# Editing a minibinder against a putative outer membrane porin

The target is a putative outer membrane porin protein from Enterobacterales. Its binding site consists of a β-strand near the C-terminus and an adjoining, largely hydrophobic patch.

Target sequence: MKGELLGFYAQLEGLSRNTSQPNETALVSGQLTWNAPWGSVFGSGGYLRHAMNGAVVDTDIGYPFSLSLDRNREGMQSWQLGVNYRLTPQFTLTFAPIVTRGYESSKRDVRIEGAGILGGMNYRVSEGPLQGMNFFLAADKGREKRDGSTLGDRLNYWDVKMSIQYDFMLK

Starting binder, 69 residues: SEEEEERRRAQFFFKVRKRHRDGDDDDDEEEERRRVRRMRDEFREQLEDAGVFTDEQIELLMEIFDAVF

Backbone model:
Amino acid sequence: MKGELLGFYAQLEGLSRNTSQPNETALVSGQLTWNAPWGSVFGSGGYLRHAMNGAVVDTDIGYPFSLSLDRNREGMQSWQLGVNYRLTPQFTLTFAPIVTRGYESSKRDVRIEGAGILGGMNYRVSEGPLQGMNFFLAADKGREKRDGSTLGDRLNYWDVKMSIQYDFMLK
Amino acid sequence: SEEEEERRRAQFFFKVRKRHRDGDDDDDEEEERRRVRRMRDEFREQLEDAGVFTDEQIELLMEIFDAVF
């Protein structure tokens, strides 16, 4: 059984006009994973000093994940717990609540708090016409509050994502 | 030969956000359906343009897309 060690990541982001974002930022994140025959349990956390483009944080190791919540806000703190349950060698379910806390702008005068939950499945096709394809299907629901009110949530968005990865051999 | 085997990976990524207000979101169903149809057409085009999928694979993938979205 292995734990995945805490990761550290720092990144500079380019100038963003009319957003009040600084020219640079820093991100710290990490994840701890306990693997078992039935699946795994993980916990992760992250902090983003200054707001940045979302695509960059989506590639960071150990940074809490959500489809519906903004994780890239000014001074963003994120925490996630999750469980992966292996129904079969090819089929794994995921359940992962997340909470976030950040600011609306670089002025840090309006706090934004979020809570969400993600459900996912990963399926590896081992035979048949789609052999070699790995499907990831996820859905989540998230809600954000501005400064203690219900205004500023993202209208309780449901997000659905499907990813298909096809590993094949050239021949 | 096995020494000359080269693994290749094709990845496709689709995300649909369903807007869900407190209460009833069905009022936007027609526009969402048109958006999903455009995404479906784009998905099929990308599968065809990739050149690595058989016609059978493409049809099965389209059935999966329809079941999910």

The binder pairs its own strand with target residues W158 to L170, while its third helix lies against target P129, L130, M133, F135 and L137. All structures and effects on binding here are computed predictions, not laboratory measurements. Each trial edits the parent sequence, the best design so far, and edits carry forward only where stated.

## Trial 1: L to V at position 60

Binder L60, in the third helix, rests on target P129 and L130. Shortening it leaves predicted affinity about the same. Valine reaches only L130 and the binder shifts, suggesting that its P129 contact is dispensable.

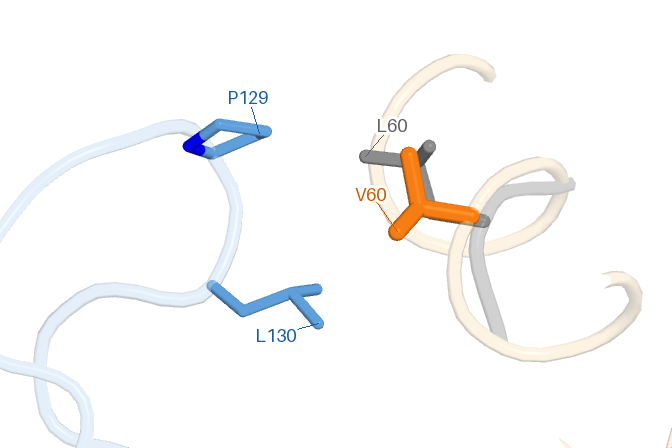
L to V at position 60 beside target P129 and L130, with the old side chain gray, the new one orange and target residues blue. Dashes in these pictures mark polar contacts in a single prediction; some don't hold up in repeat predictions, and the text doesn't count them.

## Trial 2: Q to T at position 11

On the binder strand, Q11 hydrogen-bonds to target Q165. The calculation has no clear preference for either residue. Threonine only grazes target I164 and Q165, so the hydrogen bond probably adds little.

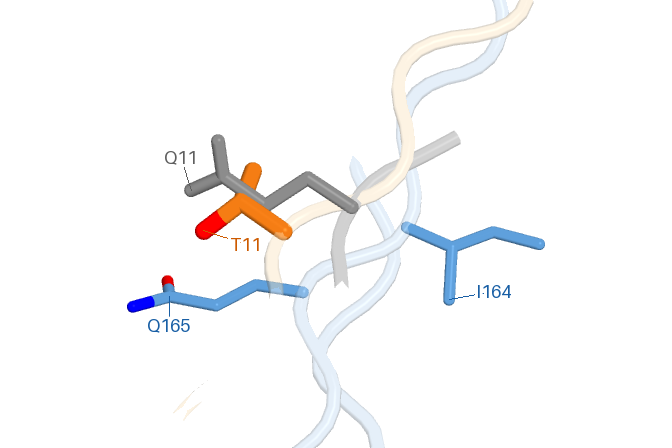
Q to T at position 11, with target I164 and Q165.

## Trial 3: E to D at position 56

Binder E56 touches target P129 from the third helix. With aspartate, predicted binding is essentially unchanged. The shorter side chain makes no lasting contact, which suggests a peripheral position.

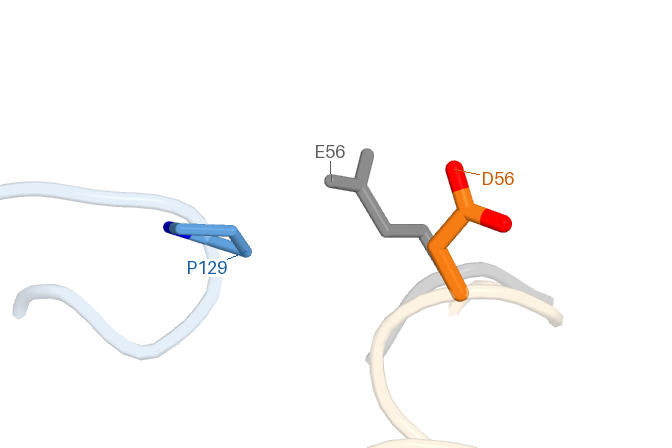
E to D at position 56, with target P129.

## Trial 4: E to Y at position 6 and Q to W at position 57

Binder E6, in the first helix, makes a backbone hydrogen bond with target L170. Q57, in the third, hydrogen-bonds to target Y166 and the P129 backbone while touching L130 and M133. Predicted affinity falls sharply, and the binder cannot be placed reliably. Tryptophan may crowd glutamine's niche, although the edits are not tested separately.

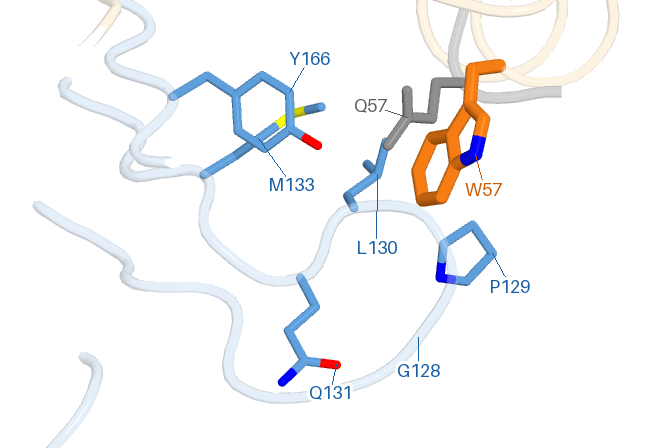
Q to W at position 57, overlaid on the parent pose near target P129, L130, M133 and Y166.

## Trial 5: D to H at position 22 and F to V at position 69

Binder loop residue D22 hydrogen-bonds to target N156, and the terminal F69 covers target V160 and M162. The pair is predicted to impair binding. No dependable arrangement emerges, and lost polar contact or reduced hydrophobic cover could each be responsible.

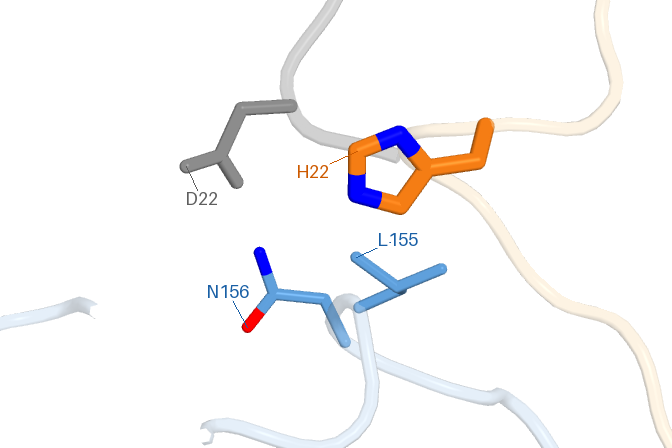
D to H at position 22, overlaid on the parent pose near target L155 and N156.

## Trial 6: F to Y at position 13

Binder strand residue F13 lies against target K161. Adding a hydroxyl makes little difference to predicted binding. Tyrosine contacts target S163 instead, and either aromatic ring appears acceptable.

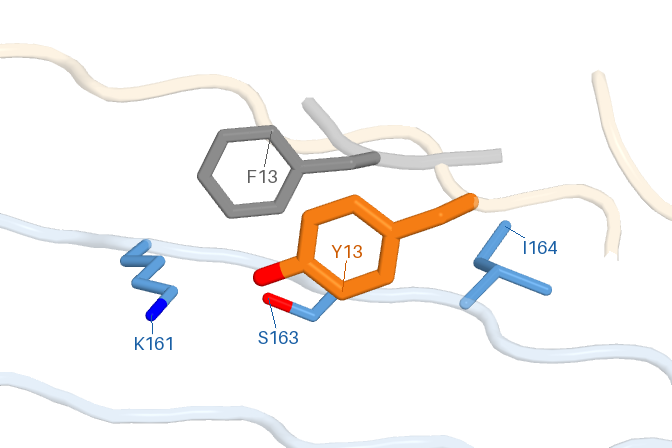
F to Y at position 13, superimposed on the new pose near target K161, S163 and I164.

## Trial 7: E to M at position 6 and E to H at position 56

These binder glutamates touch target L170 and P129, respectively. Predicted affinity holds about level. M6 keeps the backbone bond to L170 and H56 still meets P129, so neither negative charge seems necessary.

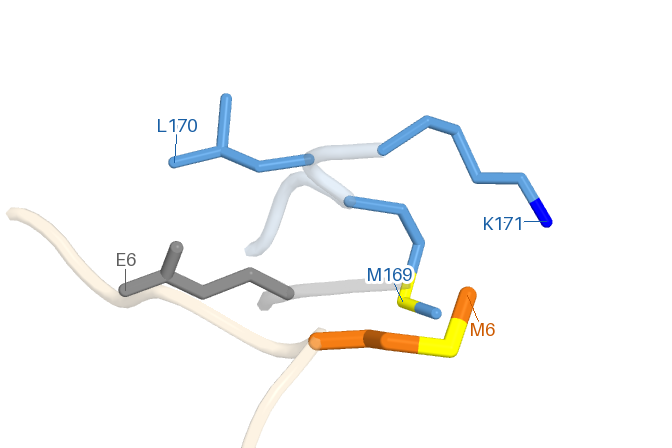
E to M at position 6, with target M169, L170 and K171.

## Trial 8: K to D at position 15

Binder strand residue K15 forms a salt bridge with target D159. Reversing its charge is predicted to improve binding, and the edit enters the parent sequence.

D15 lies against target K161 and hydrogen-bonds to S163. The strand pairing, or register, slides by two residues: binder R8 now pairs with target L170, and binder A10 takes over F168. Attraction between aspartate and K161 plausibly encourages this alignment. One edit can thus change partners along a whole strand.

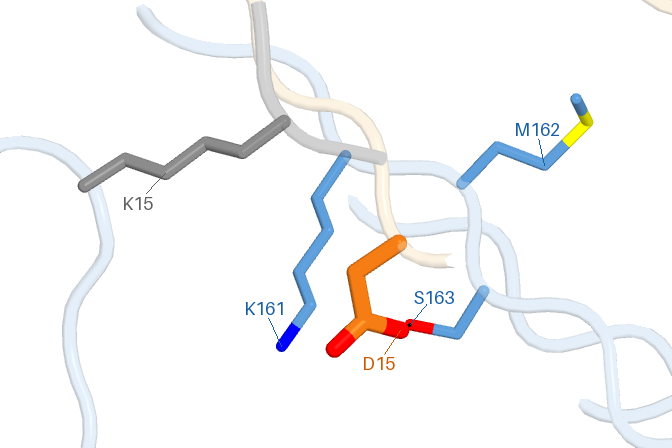
K to D at position 15, superimposed on the new pose near target K161, M162 and S163.

## Trial 9: F to I at position 69

The binder's terminal F69 sits on target V160 and M162. Isoleucine is disfavored by the calculation. It finds no stable contact, and binder R17 loses its salt bridge to target D159. Hydrophobicity without the ring's reach seems insufficient.

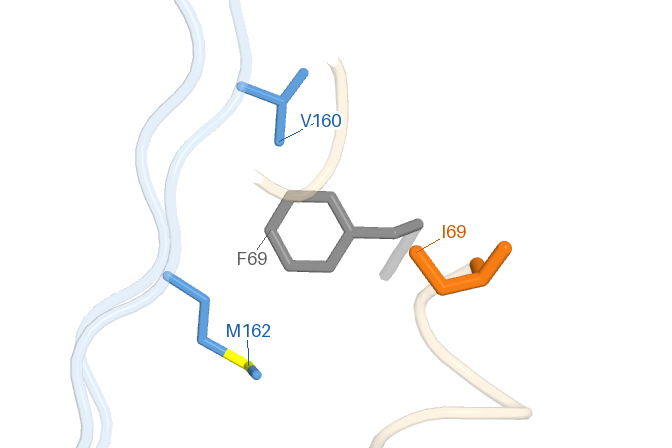
F to I at position 69, with target V160 and M162.

## Trial 10: F to N at position 13

In the new register, binder F13 rests on target Q165. The asparagine variant is predicted to bind worse. Its small polar side chain only brushes target I164 and Q165, probably giving up the ring's broad packing surface.

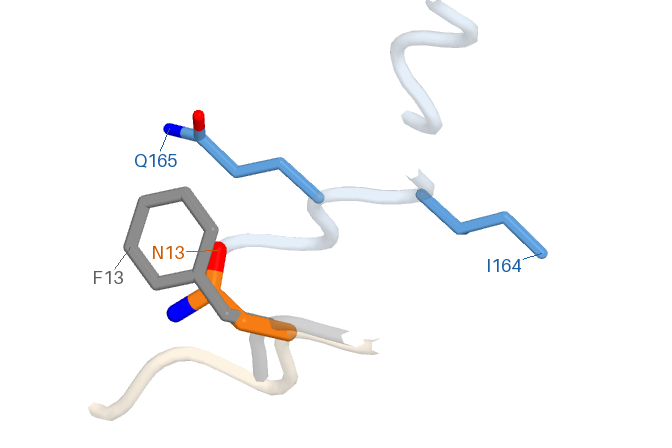
F to N at position 13, with target I164 and Q165.

## Trial 11: F to I at position 14 and Q to F at position 57

Binder F14 pairs through its backbone with target I164, while Q57 bonds to the target P129 backbone and touches L130. The edits are predicted to destabilize the complex greatly, leaving no reliable placement. Phenylalanine cannot donate glutamine's hydrogen bond. As in trial 4, suspicion falls on an aromatic at 57, without isolating it.

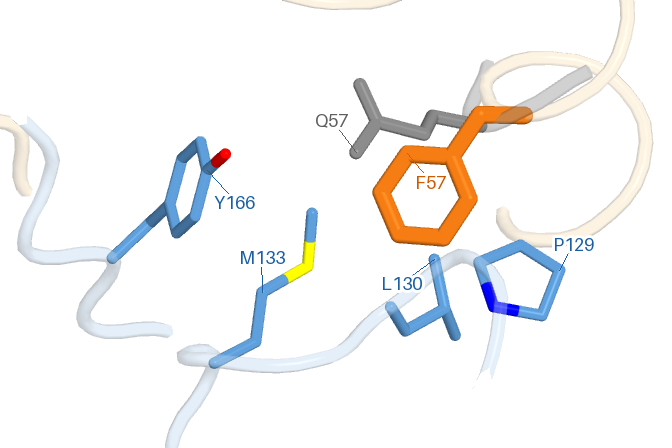
Q to F at position 57, overlaid on the parent pose near target P129, L130, M133 and Y166.

## Trial 12: R to L at position 19

Binder strand residue R19 forms a salt bridge with target D159, touches Y157 and hydrogen-bonds to the target backbone at L67 and S68. With leucine, predicted affinity falls. It still touches D159 but offers neither charge nor side-chain hydrogen bonds, the likely cause.

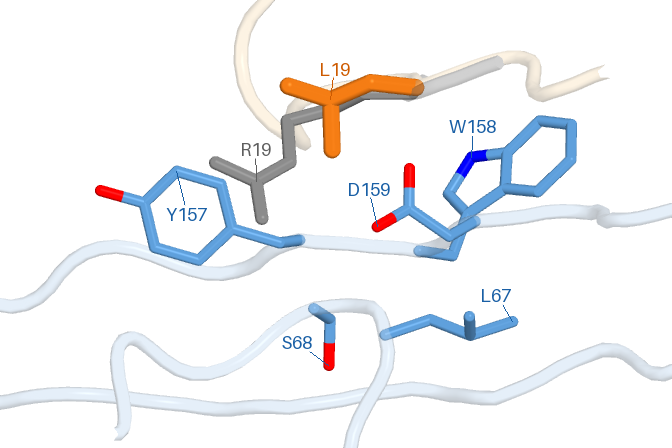
R to L at position 19, with target L67, S68, Y157 and D159.

## Trial 13: V to L at position 16

Binder V16 meets target M162 through both packing and strand pairing. Leucine is favored by the calculation and joins the parent sequence. It keeps only the backbone bond, while binder I64 replaces binder F65 against M162. Repacking between strand and helix may help, but the contacts give no clear explanation.

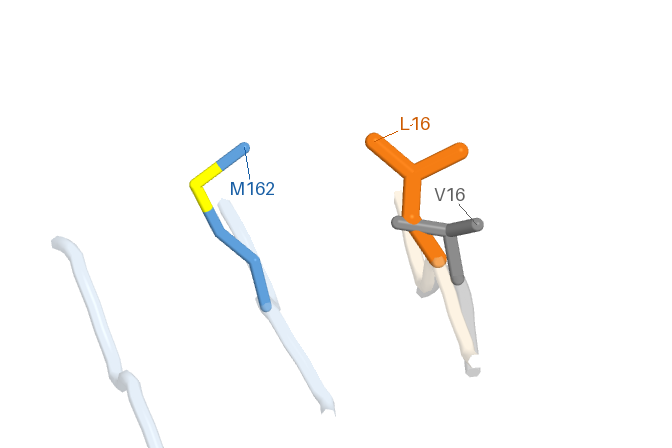
V to L at position 16, with target M162.

## Trial 14: F to D at position 12 and R to V at position 21

On the binder strand, F12 pairs with target Y166 and R21 touches target Y157. Together the edits are predicted to impair binding. V21 retains its contact, but D12 loses the backbone bond and merely skims target S163 to Q165. Aspartate, a poor strand former, may disturb the pairing, though either edit could contribute.

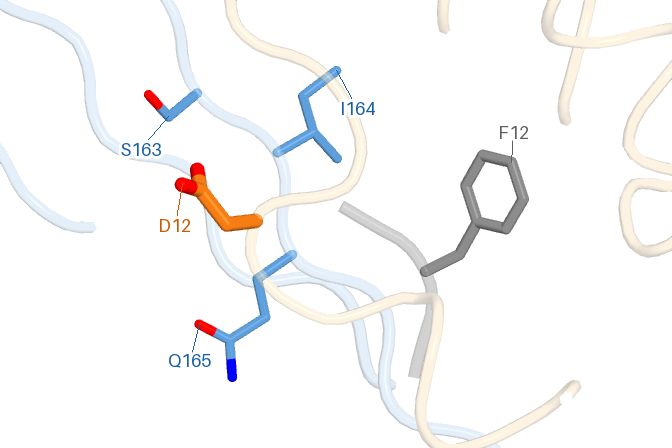
F to D at position 12, superimposed on the new pose near target S163, I164 and Q165.

## Trial 15: F to R at position 13

Binder F13 now spans target S163 and Q165. Arginine is predicted to destabilize the complex. It hydrogen-bonds to S163 but brings positive charge near target K161. Repulsion and loss of the ring probably outweigh the new bond.

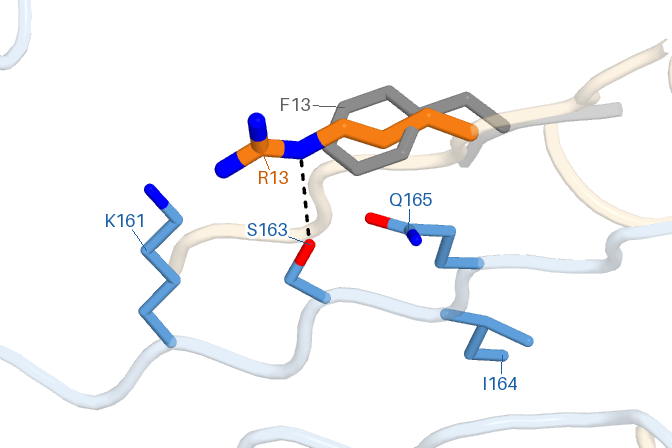
F to R at position 13, with target K161, S163, I164 and Q165.

## Trial 16: E to R at position 5 and E to I at position 56

Binder E5, in the first helix, scarcely reaches target M169, and E56 rests on target P129. Predicted binding hardly changes. R5 has no persistent partner and I56 keeps the proline contact, again suggesting tolerant positions.

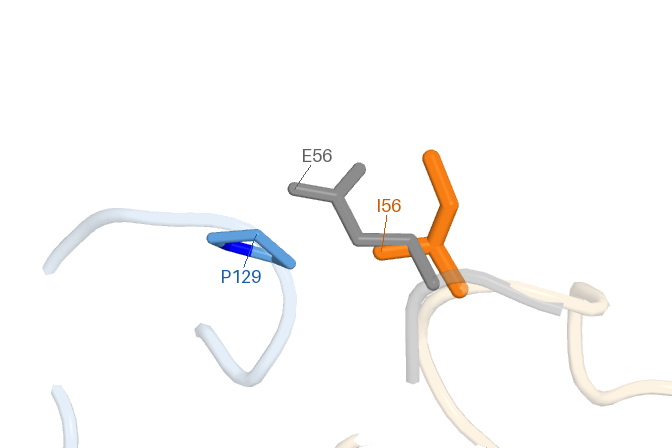
E to I at position 56, with target P129.

## Trial 17: R to G at position 17

Binder strand residue R17 leans on target L67. Removing its side chain is disfavored by the calculation. Glycine makes only glancing contact with target D159, and both lost packing and added flexibility may matter.

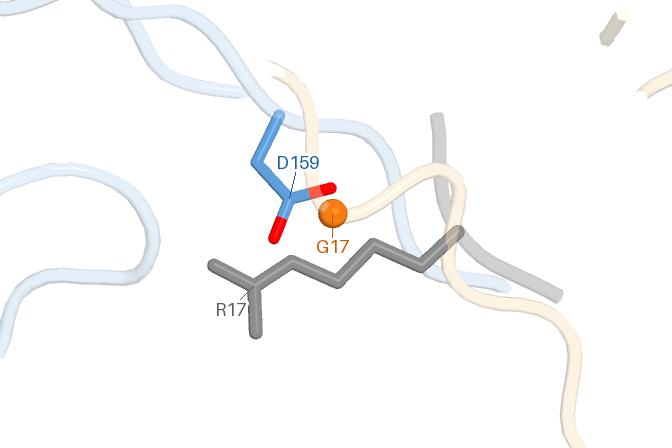
R to G at position 17, superimposed on the new pose near target D159.

## Trial 18: F to H at position 53 and V to S at position 68

Binder loop residue F53 contacts target M133 and Y166, while V68, in the third helix, meets target L137. The variant is predicted to bind far worse, and its placement is uncertain. Both edits put polar groups at hydrophobic contacts, a plausible cost that cannot be divided between them.

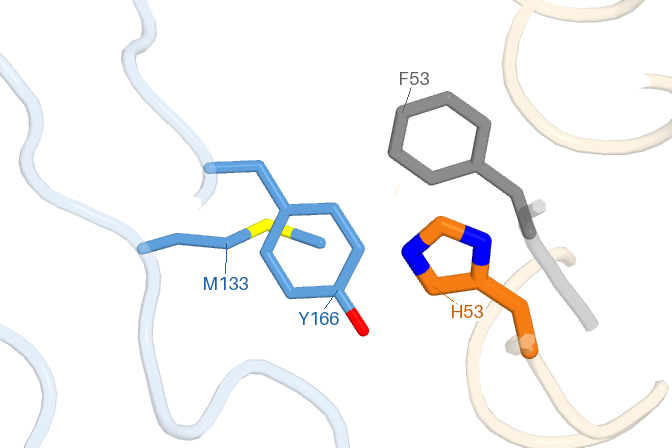
F to H at position 53, overlaid on the parent pose near target M133 and Y166.

## Trial 19: F to V at position 14 and H to Y at position 20

Binder strand residues F14 and H20 pair with and lie against target I164 and W158, respectively. Predicted affinity rises, and both edits are kept. V14 preserves its contacts, while Y20 additionally reaches target V160. Valine's preference for strands and tyrosine's larger surface could each contribute.

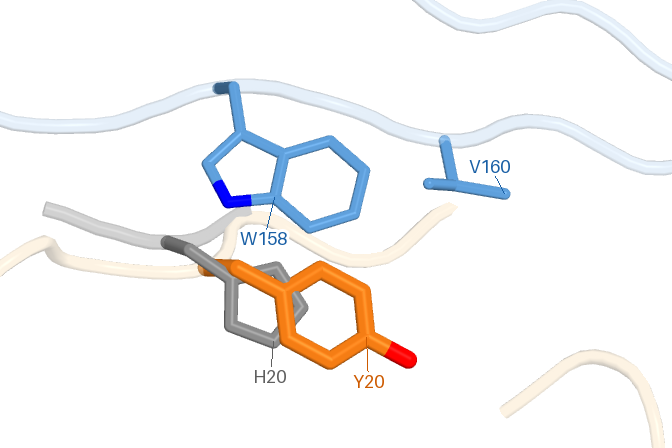
H to Y at position 20, with target W158 and V160.

## The final design

The best design combines F to V at position 14, K to D at position 15, V to L at position 16 and H to Y at position 20. It is predicted to bind far better than the start, with a confidently modelled interface in which binder D15 forms a salt bridge with target K161.

Final sequence: SEEEEERRRAQFFVDLRKRYRDGDDDDDEEEERRRVRRMRDEFREQLEDAGVFTDEQIELLMEIFDAVF

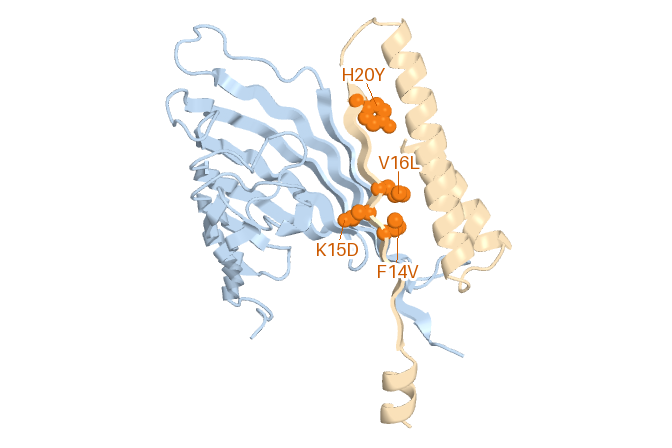
The final complex, with the target pale blue, the binder pale orange and the changed side chains as orange spheres.

## What this target wants from a binder

The predictions favor a binder strand paired along target W158 to L170, with complementary charges: aspartate at binder position 15 beside target K161, and arginines at 17 and 19 near target D159 and L67. They also favor an aromatic ring at binder position 13, leucine at 16, and valine at 14 together with tyrosine at 20.

Beside the strand, the preferred designs cover the hydrophobic patch with binder F53, L61, I64, V68 and F69, and keep Q57 bonded to the target P129 backbone. Binder positions 5, 6, 11, 56 and 60 tolerate at least some variation.

The calculation disfavors asparagine or arginine at binder position 13, glycine at 17, leucine at 19 and a smaller side chain at 69. On the less certain evidence of paired edits, it also argues against aspartate at 12, aromatics at 57 and polar residues at 53 and 68.